The starting design was a 112-residue nanobody directed against a RidA family protein from a Chloroflexota bacterium. All structures and effects described here came from computation, with none determined by experiment.

Target sequence: MSQKVAISTNRAAAPIGPYSQGVRWDRLIFTASVPTSNPAHGAAPEGDVRAATRNALENIKAIVEAGGSSLDQVLKVTLYIRDMADFATINEVYTQYFANEPRPARSLVTVPAARSPVSFDAIAYVPE

Starting nanobody sequence: EVQLVESGGGLVQAGGSLRLSCVASGIDVEDSDLAWYRQPPGNERDWVATIIDDFKMYADSVKGRFTVSRDNAKNTLYLQMNSLEPEDTATYYCWDYESVIWGQGTLVTVSS

Structure prediction before any mutation:
């Protein structure tokens, strides 16, 4: 139980480099940052921040579920935003995915050079 | 509609070389984040190489032997494979990160 284990699922976007979609150690799950495309929905249409956010959160959901957890067990989210003008729209979608109290702790980071309007990573726990 | 079509696979002896091609339509390879994956018989798909803008990245198992490149005029991604080993036997796929589209694959068999 002291070894980290890679999480891999075909329900989330495949990696584009030398990293895992997520890593589980004991009962903690750490996800990579995720793109705005998802195997079930494809790419978000250009300019559709709502669809982009939904797809990114579906990637997070798939990874944490593959690790044996759920969105209700997410402890921390880092939110990456390209343009703060999109924040209200991203937040509306976000609250649909993290509706239950207590919501995860959250950090917000702006990334003006990003190719995608939004990304996330997450830390979750696996219940006993 | 995005389509990726791999070609150039075949049977080759160890130490030999092959060049794989991936012809794209519905995207521009110049502006795309593209990768090569391979699936050895009976195994999961493994990441092989990625090209993003001018940057190229390789899995440790292929570094120094494989080279990824593209020809924007032909809208084609390439994988040059040199010093092939039996462990390189796999179906090779190109993959577009943004559309999450895979090609159909091209089989490479390396005999000892």
């Amino acid at each position: 139980m002291s070894q980290k284990v890679a999480i891999s699922t075909n329900r989330a976007a495949a990696p584009i480099g030398p990293y895992s979609q997520g890593v589980r150690w004991d009962r903690l799950i750490f996800t990579a940052s995720v793109p705005t495309s998802n195997p079930a929905h494809g790419a978000a249409p250009e300019g559709d921040v709502r669809a982009a956010t939904r797809n990114a959160l579906e990637n997070i959901k798939a990874i944490v579920e593959a690790g044996g957890s759920s969105l209700d067990q997410v402890l921390k989210v880092t939110l990456y935003i390209r343009d703060m003008a999109d924040f209200a729209t991203i937040n509306e979608v976000y609250t649909q995915y993290f509706a239950n109290e207590p919501r995860p702790a959250r950090s917000l980071v702006t990334v003006p050079a990003a190719r995608s309007p939004v990304s996330f990573d997450a830390i979750a726990y696996v219940p006993e | 509609e995005v389509q990726l079509v791999e070609s150039g696979g075949g049977l080759v002896q160890a130490g030999g070389s092959l060049r794989l091609s991936c012809v794209a339509s519905g995207i521009d390879v110049e502006d795309s984040d593209l990768a090569w994956y391979r699936q050895p018989p009976g195994n999961e798909r493994d990441w092989v190489a990625t090209i993003i803008d001018d940057f190229k990245m390789y899995a440790d198992s292929v570094k120094g032997r494989f080279t990824v490149s593209r020809d924007n005029a032909k809208n084609t991604l390439y994988l040059q494979m040199n010093s092939l080993e039996p462990e390189d036997t796999a179906t090779y796929y190109c993959w577009d990160y943004e559309s999450v589209i895979w090609g159909q694959g091209t089989l490479v068999t390396v005999s000892s």

Residues are numbered sequentially along each chain, not by an antibody convention. The nanobody sat on target loops, with its framework sharing the work of its CDRs. Framework Trp102 lay against target Ala14, Trp47 covered target Gly17 and Pro18, and Tyr37 hydrogen-bonded to the backbone of target Pro15. Thr50 in CDR2 held target Ile16, while Asp33 in CDR1 and Asp53 in CDR2 formed salt bridges with target Arg115. In CDR3, Trp95 rested on the target's Ala14 to Ile16 stretch, and Tyr97, Glu98 and Val100 gathered around target Ser37.

This design was the first template. Each mutant was built on the template, meaning the best design so far, and compared with it.

## Mutant 1: D28T

D28T exchanged an acid in CDR1 for a small, neutral side chain. Asp28 had no steady contact with the target.

In this variant, predicted recognition of the target was about equal to that of the template, which was kept. Thr28 made no lasting contact either, although the nanobody's Val100 now touched target Ala13. Position 28 probably lay too far from the interface for its charge to matter.

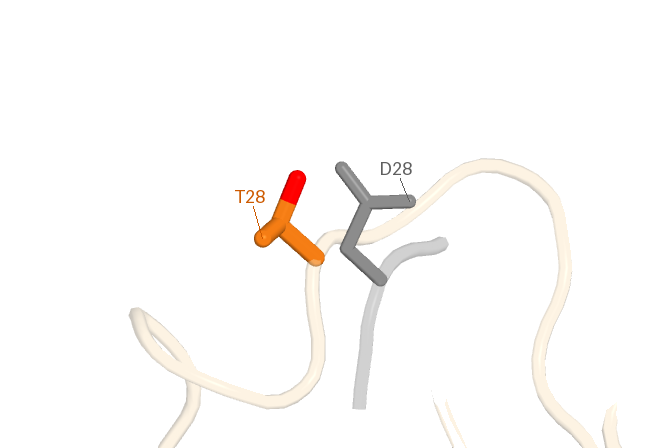
Close-up of D28T, with the old side chain gray and the new one orange; target residues, blue in these close-ups, are too distant to appear here. These views use one predicted model apiece and draw its polar contacts as dashes; a bond that most other predictions lack is treated as absent in the text.

## Mutant 2: D33S and Y97F

D33S removed the acid that lay against target Arg115 and paired with its charge. Y97F removed the hydroxyl from Tyr97, which packed on target Ile16 and Pro35 and hydrogen-bonded through its backbone to target Ser37.

Modelling placed the pair far below the template. No reliable binding arrangement emerged, so the new contacts could not be read. Losing the salt bridge was a plausible cost, but this mutant could not separate the two substitutions.

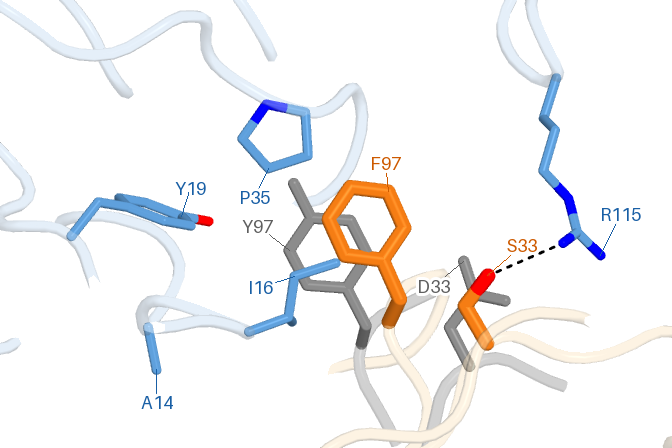
Close-up of D33S and Y97F with target Ala14, Ile16, Tyr19, Pro35 and Arg115.

## Mutant 3: I52V

I52V shortened a CDR2 side chain by one carbon. Ile52 only grazed target Ile16 and Arg115.

Introducing I52V was predicted to lower binding sharply, and the complex could not be modelled with confidence. Such light contacts did not explain so large a loss. Ile52 may have helped to shape CDR2, where it lay between the contact residues Thr50 and Asp53.

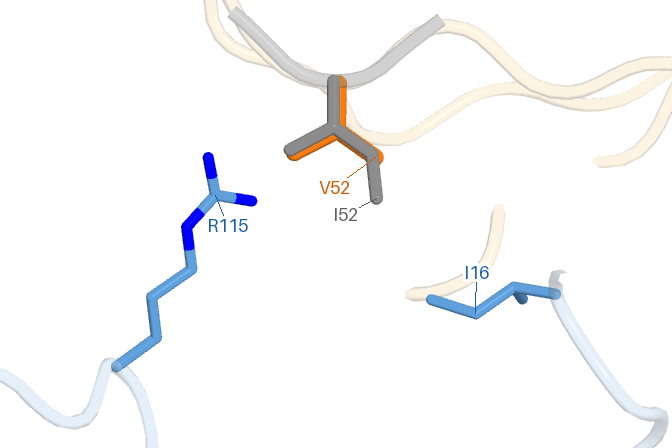
Close-up of I52V with target Ile16 and Arg115.

## Mutant 4: D33N

D33N replaced the CDR1 carboxylate that paired with target Arg115 by an amide of similar size.

Predicted recognition was poorer than in the template, and the nanobody's placement became uncertain. Asparagine can form hydrogen bonds but not a salt bridge, which suggested that the negative charge itself mattered here.

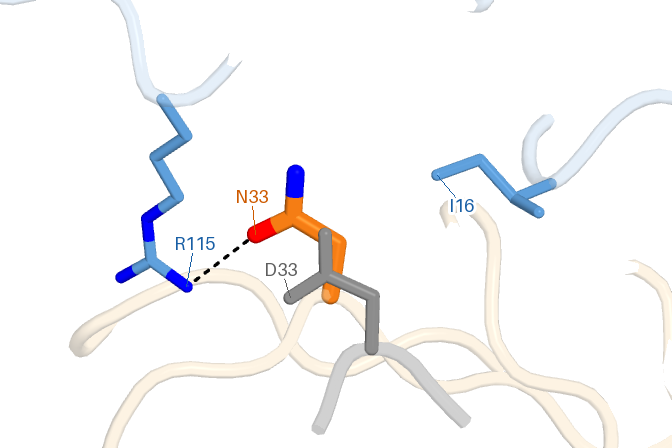
Close-up of D33N with target Ile16 and Arg115.

## Mutant 5: T50E

T50E put a longer, charged side chain into CDR2. Thr50 packed against target Ile16 and hydrogen-bonded to its backbone.

The calculation put T50E far below the template, without a dependable docked structure. Threonine offers a hydroxyl and a methyl group in a small volume. Glutamate probably crowded this spot and brought charge against a nonpolar surface.

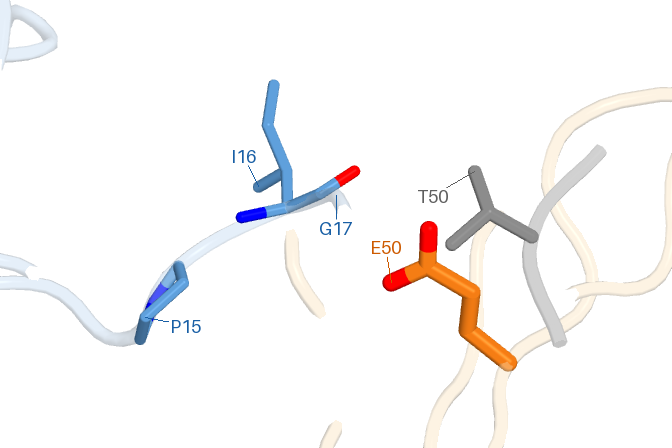
Close-up of T50E with target Pro15, Ile16 and Gly17.

## Mutant 6: Y97M

Y97M exchanged the CDR3 ring that rested on target Ile16 and Pro35 for a flexible, nonpolar chain.

The substitution was predicted to weaken binding greatly and left no trustworthy pose. Methionine lacked both the ring and the hydroxyl of tyrosine, so either loss could have been responsible.

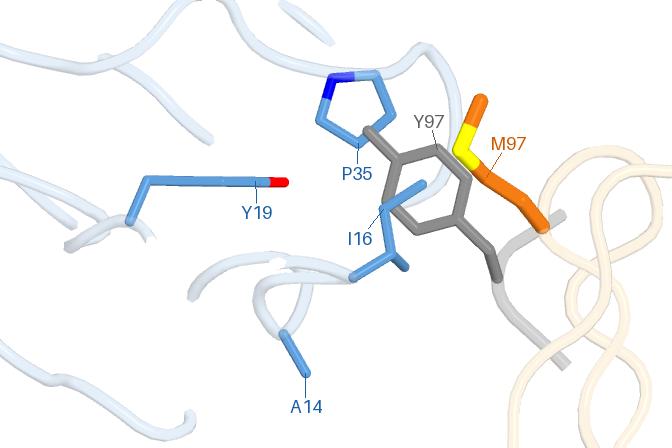
Close-up of Y97M with target Ala14, Ile16, Tyr19 and Pro35.

## Mutant 7: Y97F

Y97F, now made alone, kept the ring that met target Ile16 and Pro35 and removed only its hydroxyl.

Computed recognition was far poorer than in the template, with no well-defined complex. This substitution could therefore have accounted for the loss in mutant 2 without D33S. The result pointed to a role for the polar group, although the contacts identified no partner for it.

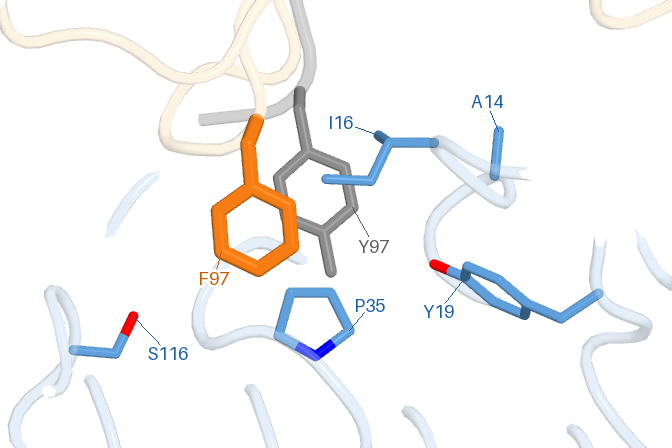
Close-up of Y97F with target Ala14, Ile16, Tyr19, Pro35 and Ser116.

## Mutant 8: E98N

E98N shortened a CDR3 side chain and removed its charge. Glu98 hydrogen-bonded to target Ser37 through its backbone.

Modelling placed E98N above the template, and it became the new template. Asn98 made the same backbone bond, so the contacts did not explain the gain. A smaller, neutral residue may simply have suited the loop better.

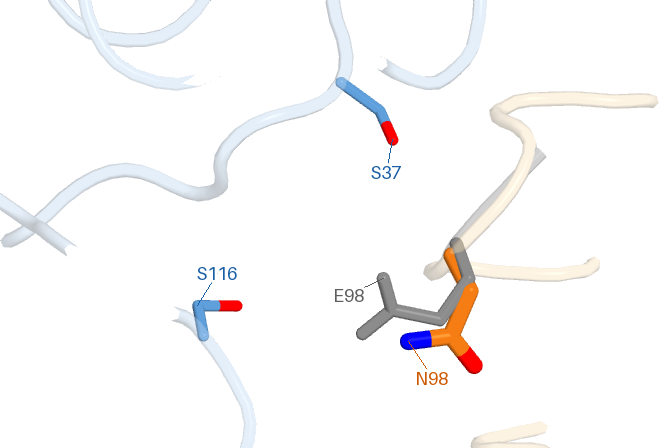
Close-up of E98N with target Ser37 and Ser116.

## Mutant 9: V100A

V100A trimmed a branched CDR3 side chain to a methyl group. In the template, Val100 touched target Ala13, Ser37 and Gly42.

Introducing V100A raised predicted binding, and it was carried forward with E98N. Ala100 packed on target Ser37 and Asn38, and the backbone hydrogen bond to Ser37 shifted from the nanobody's Asn98 to Tyr97. The smaller residue seemed to let CDR3 settle differently against this target loop.

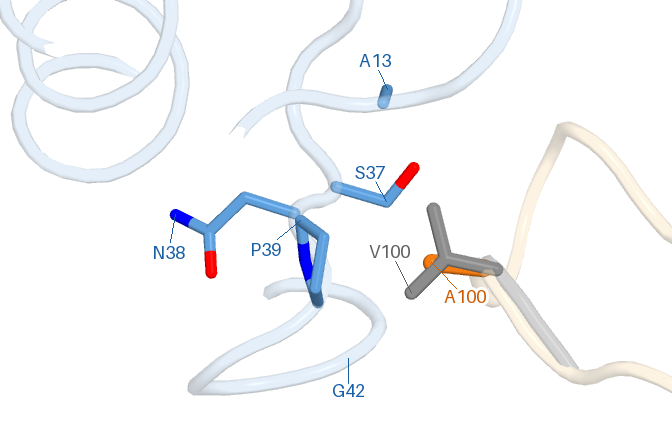
Close-up of V100A with target Ala13, Ser37, Asn38, Pro39 and Gly42.

## Mutant 10: Y97F

Y97F was made again, in the template carrying Asn98 and Ala100. Tyr97 still lay on target Ile16 and Pro35, with its backbone bonded to target Ser37.

Predicted recognition was much poorer than in the template, and the binding geometry was unresolved. The neighbouring substitutions had apparently not made the hydroxyl dispensable.

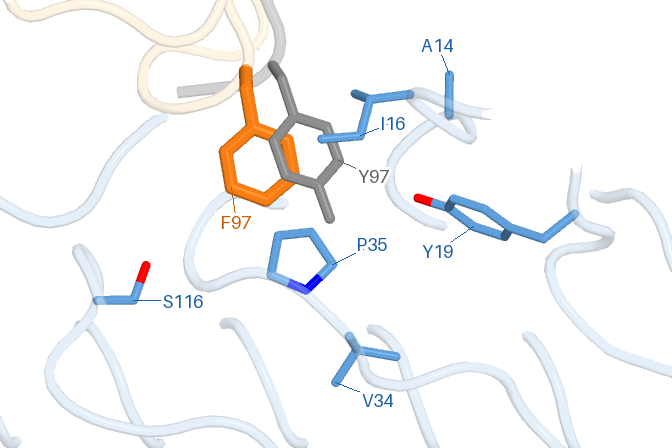
Close-up of Y97F with target Ala14, Ile16, Tyr19, Val34, Pro35 and Ser116.

## Mutant 11: Y97G

Y97G removed the whole side chain that packed on target Ile16 and Pro35.

The mutant ranked far below the template and yielded no credible pose. Glycine offered neither packing nor a polar side chain, and its flexibility may also have loosened CDR3.

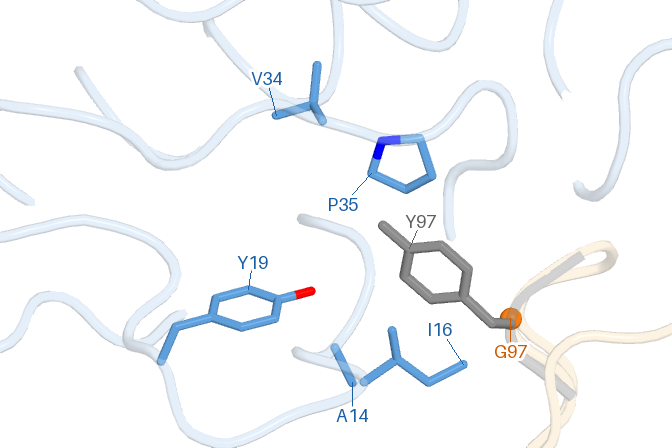
Close-up of Y97G with target Ala14, Ile16, Tyr19, Val34 and Pro35.

## Mutant 12: Y97S

Y97S gave up the ring that met target Ile16 and Pro35 but retained a hydroxyl, close to the backbone.

The substitution left predicted binding roughly intact, and the template was unchanged. Ser97 kept the backbone bond to target Ser37 while losing the packing. That serine sufficed where phenylalanine had not suggested that polarity mattered more than bulk.

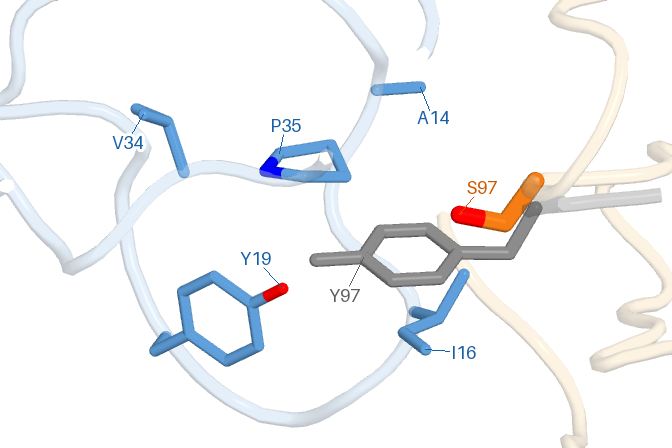
Close-up of Y97S with target Ala14, Ile16, Tyr19, Val34 and Pro35.

## Mutant 13: Y97D

Y97D placed a short acid where the tyrosine ring had rested on target Ile16 and Pro35.

In the Y97D variant, predicted recognition improved, making it the new template. Asp97 touched target Ile16 and kept the backbone bond to target Ser37, while the nanobody's Ala100 gained contact with target Pro39. No salt bridge appeared at position 97, so a compact polar shape was a likelier reason than charge pairing.

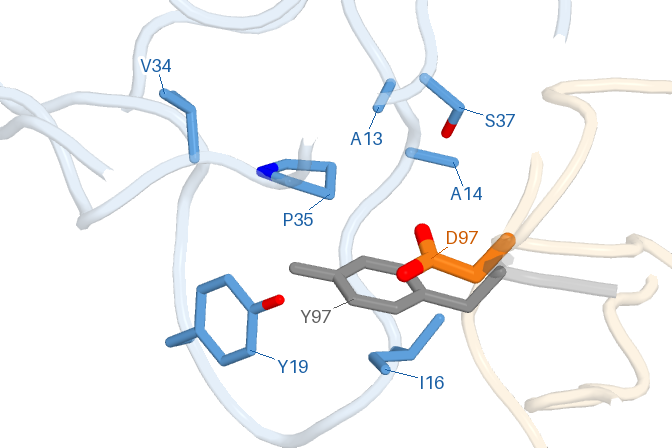
Close-up of Y97D with target Ala13, Ala14, Ile16, Tyr19, Val34, Pro35 and Ser37.

## Mutant 14: I52M and D97N

I52M put a longer, unbranched chain in place of the CDR2 residue that brushed target Ile16 and Arg115. D97N neutralised the CDR3 acid that touched target Ile16 and bonded through its backbone to target Ser37.

Modelling placed the pair above the template, and both were carried forward. Met52 and Asn97 repeated their predecessors' contacts, leaving the gain unexplained, and neither could be credited alone. A charge at position 97 was evidently not required.

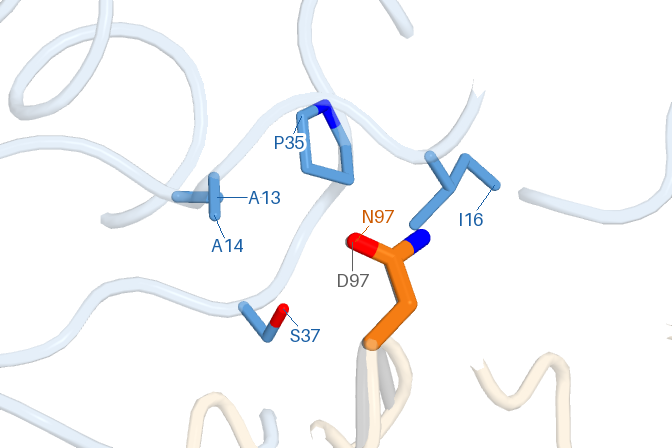
Close-up of D97N with target Ala13, Ala14, Ile16, Pro35 and Ser37.

## Mutant 15: N97I

N97I introduced a branched hydrocarbon in place of Asn97, which lay against target Ile16 with its backbone bonded to target Ser37.

This substitution was predicted to lower binding steeply, and no convincing complex formed in the model. Despite the nonpolar target residue beside it, the position again appeared to need a polar group.

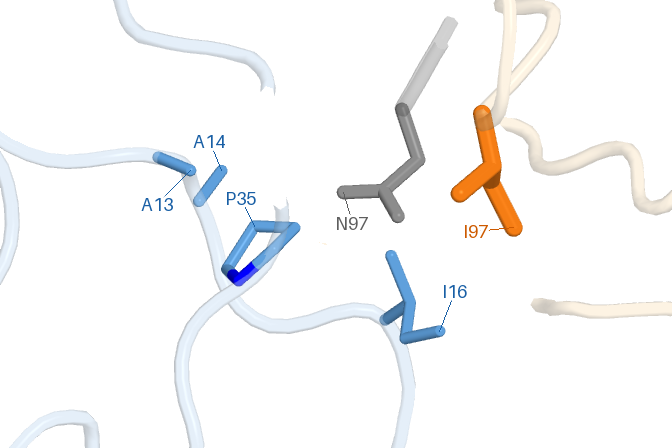
Close-up of N97I with target Ala13, Ala14, Ile16 and Pro35.

## Mutant 16: N97F

N97F replaced the small amide beside target Ile16 with an aromatic ring.

Computed recognition was far poorer than in the template, and the pose was again uncertain. Phenylalanine had fared badly here in every background tried, probably because it supplied bulk without polarity.

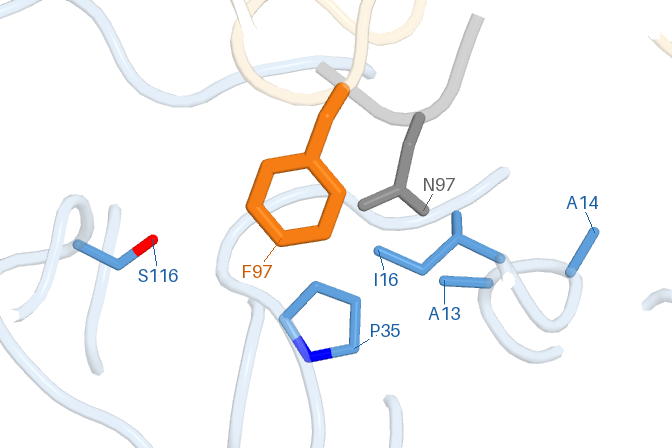
Close-up of N97F with target Ala13, Ala14, Ile16, Pro35 and Ser116.

## The resulting design

The best design was mutant 14, which differed from the start by I52M, Y97N, E98N and V100A. It was predicted to bind far better than the starting nanobody, through a confidently modelled interface.

Final nanobody sequence: EVQLVESGGGLVQAGGSLRLSCVASGIDVEDSDLAWYRQPPGNERDWVATIMDDFKMYADSVKGRFTVSRDNAKNTLYLQMNSLEPEDTATYYCWDNNSAIWGQGTLVTVSS

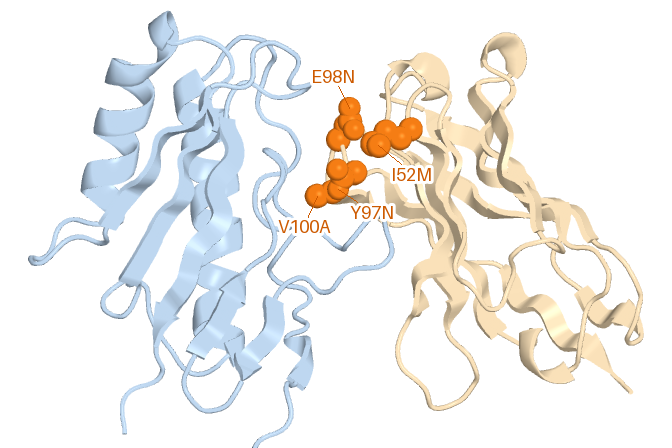
The whole final complex, with the target pale blue, the nanobody pale orange and the side chains that differ from the start as orange spheres.

## What the predictions favored

The target's Ala13 to Pro18 loop was covered by the nanobody's aromatic Tyr37, Trp47, Trp95 and Trp102, which were never varied. At target Ile16, the predictions favored the nanobody's small, hydrogen-bonding Thr50 over glutamate. Target Arg115 paired with the acidic Asp33 and Asp53, and neutralising Asp33 was unfavorable. Position 52 accepted isoleucine or, alongside D97N, methionine, but not valine.

Near target Ser37 to Pro39, the predictions favored compact CDR3 residues: asparagine at 98, alanine at 100, and a short polar side chain such as aspartate or asparagine at 97, whose backbone bonded to Ser37. The residues to avoid at position 97 were glycine and the nonpolar phenylalanine, methionine and isoleucine.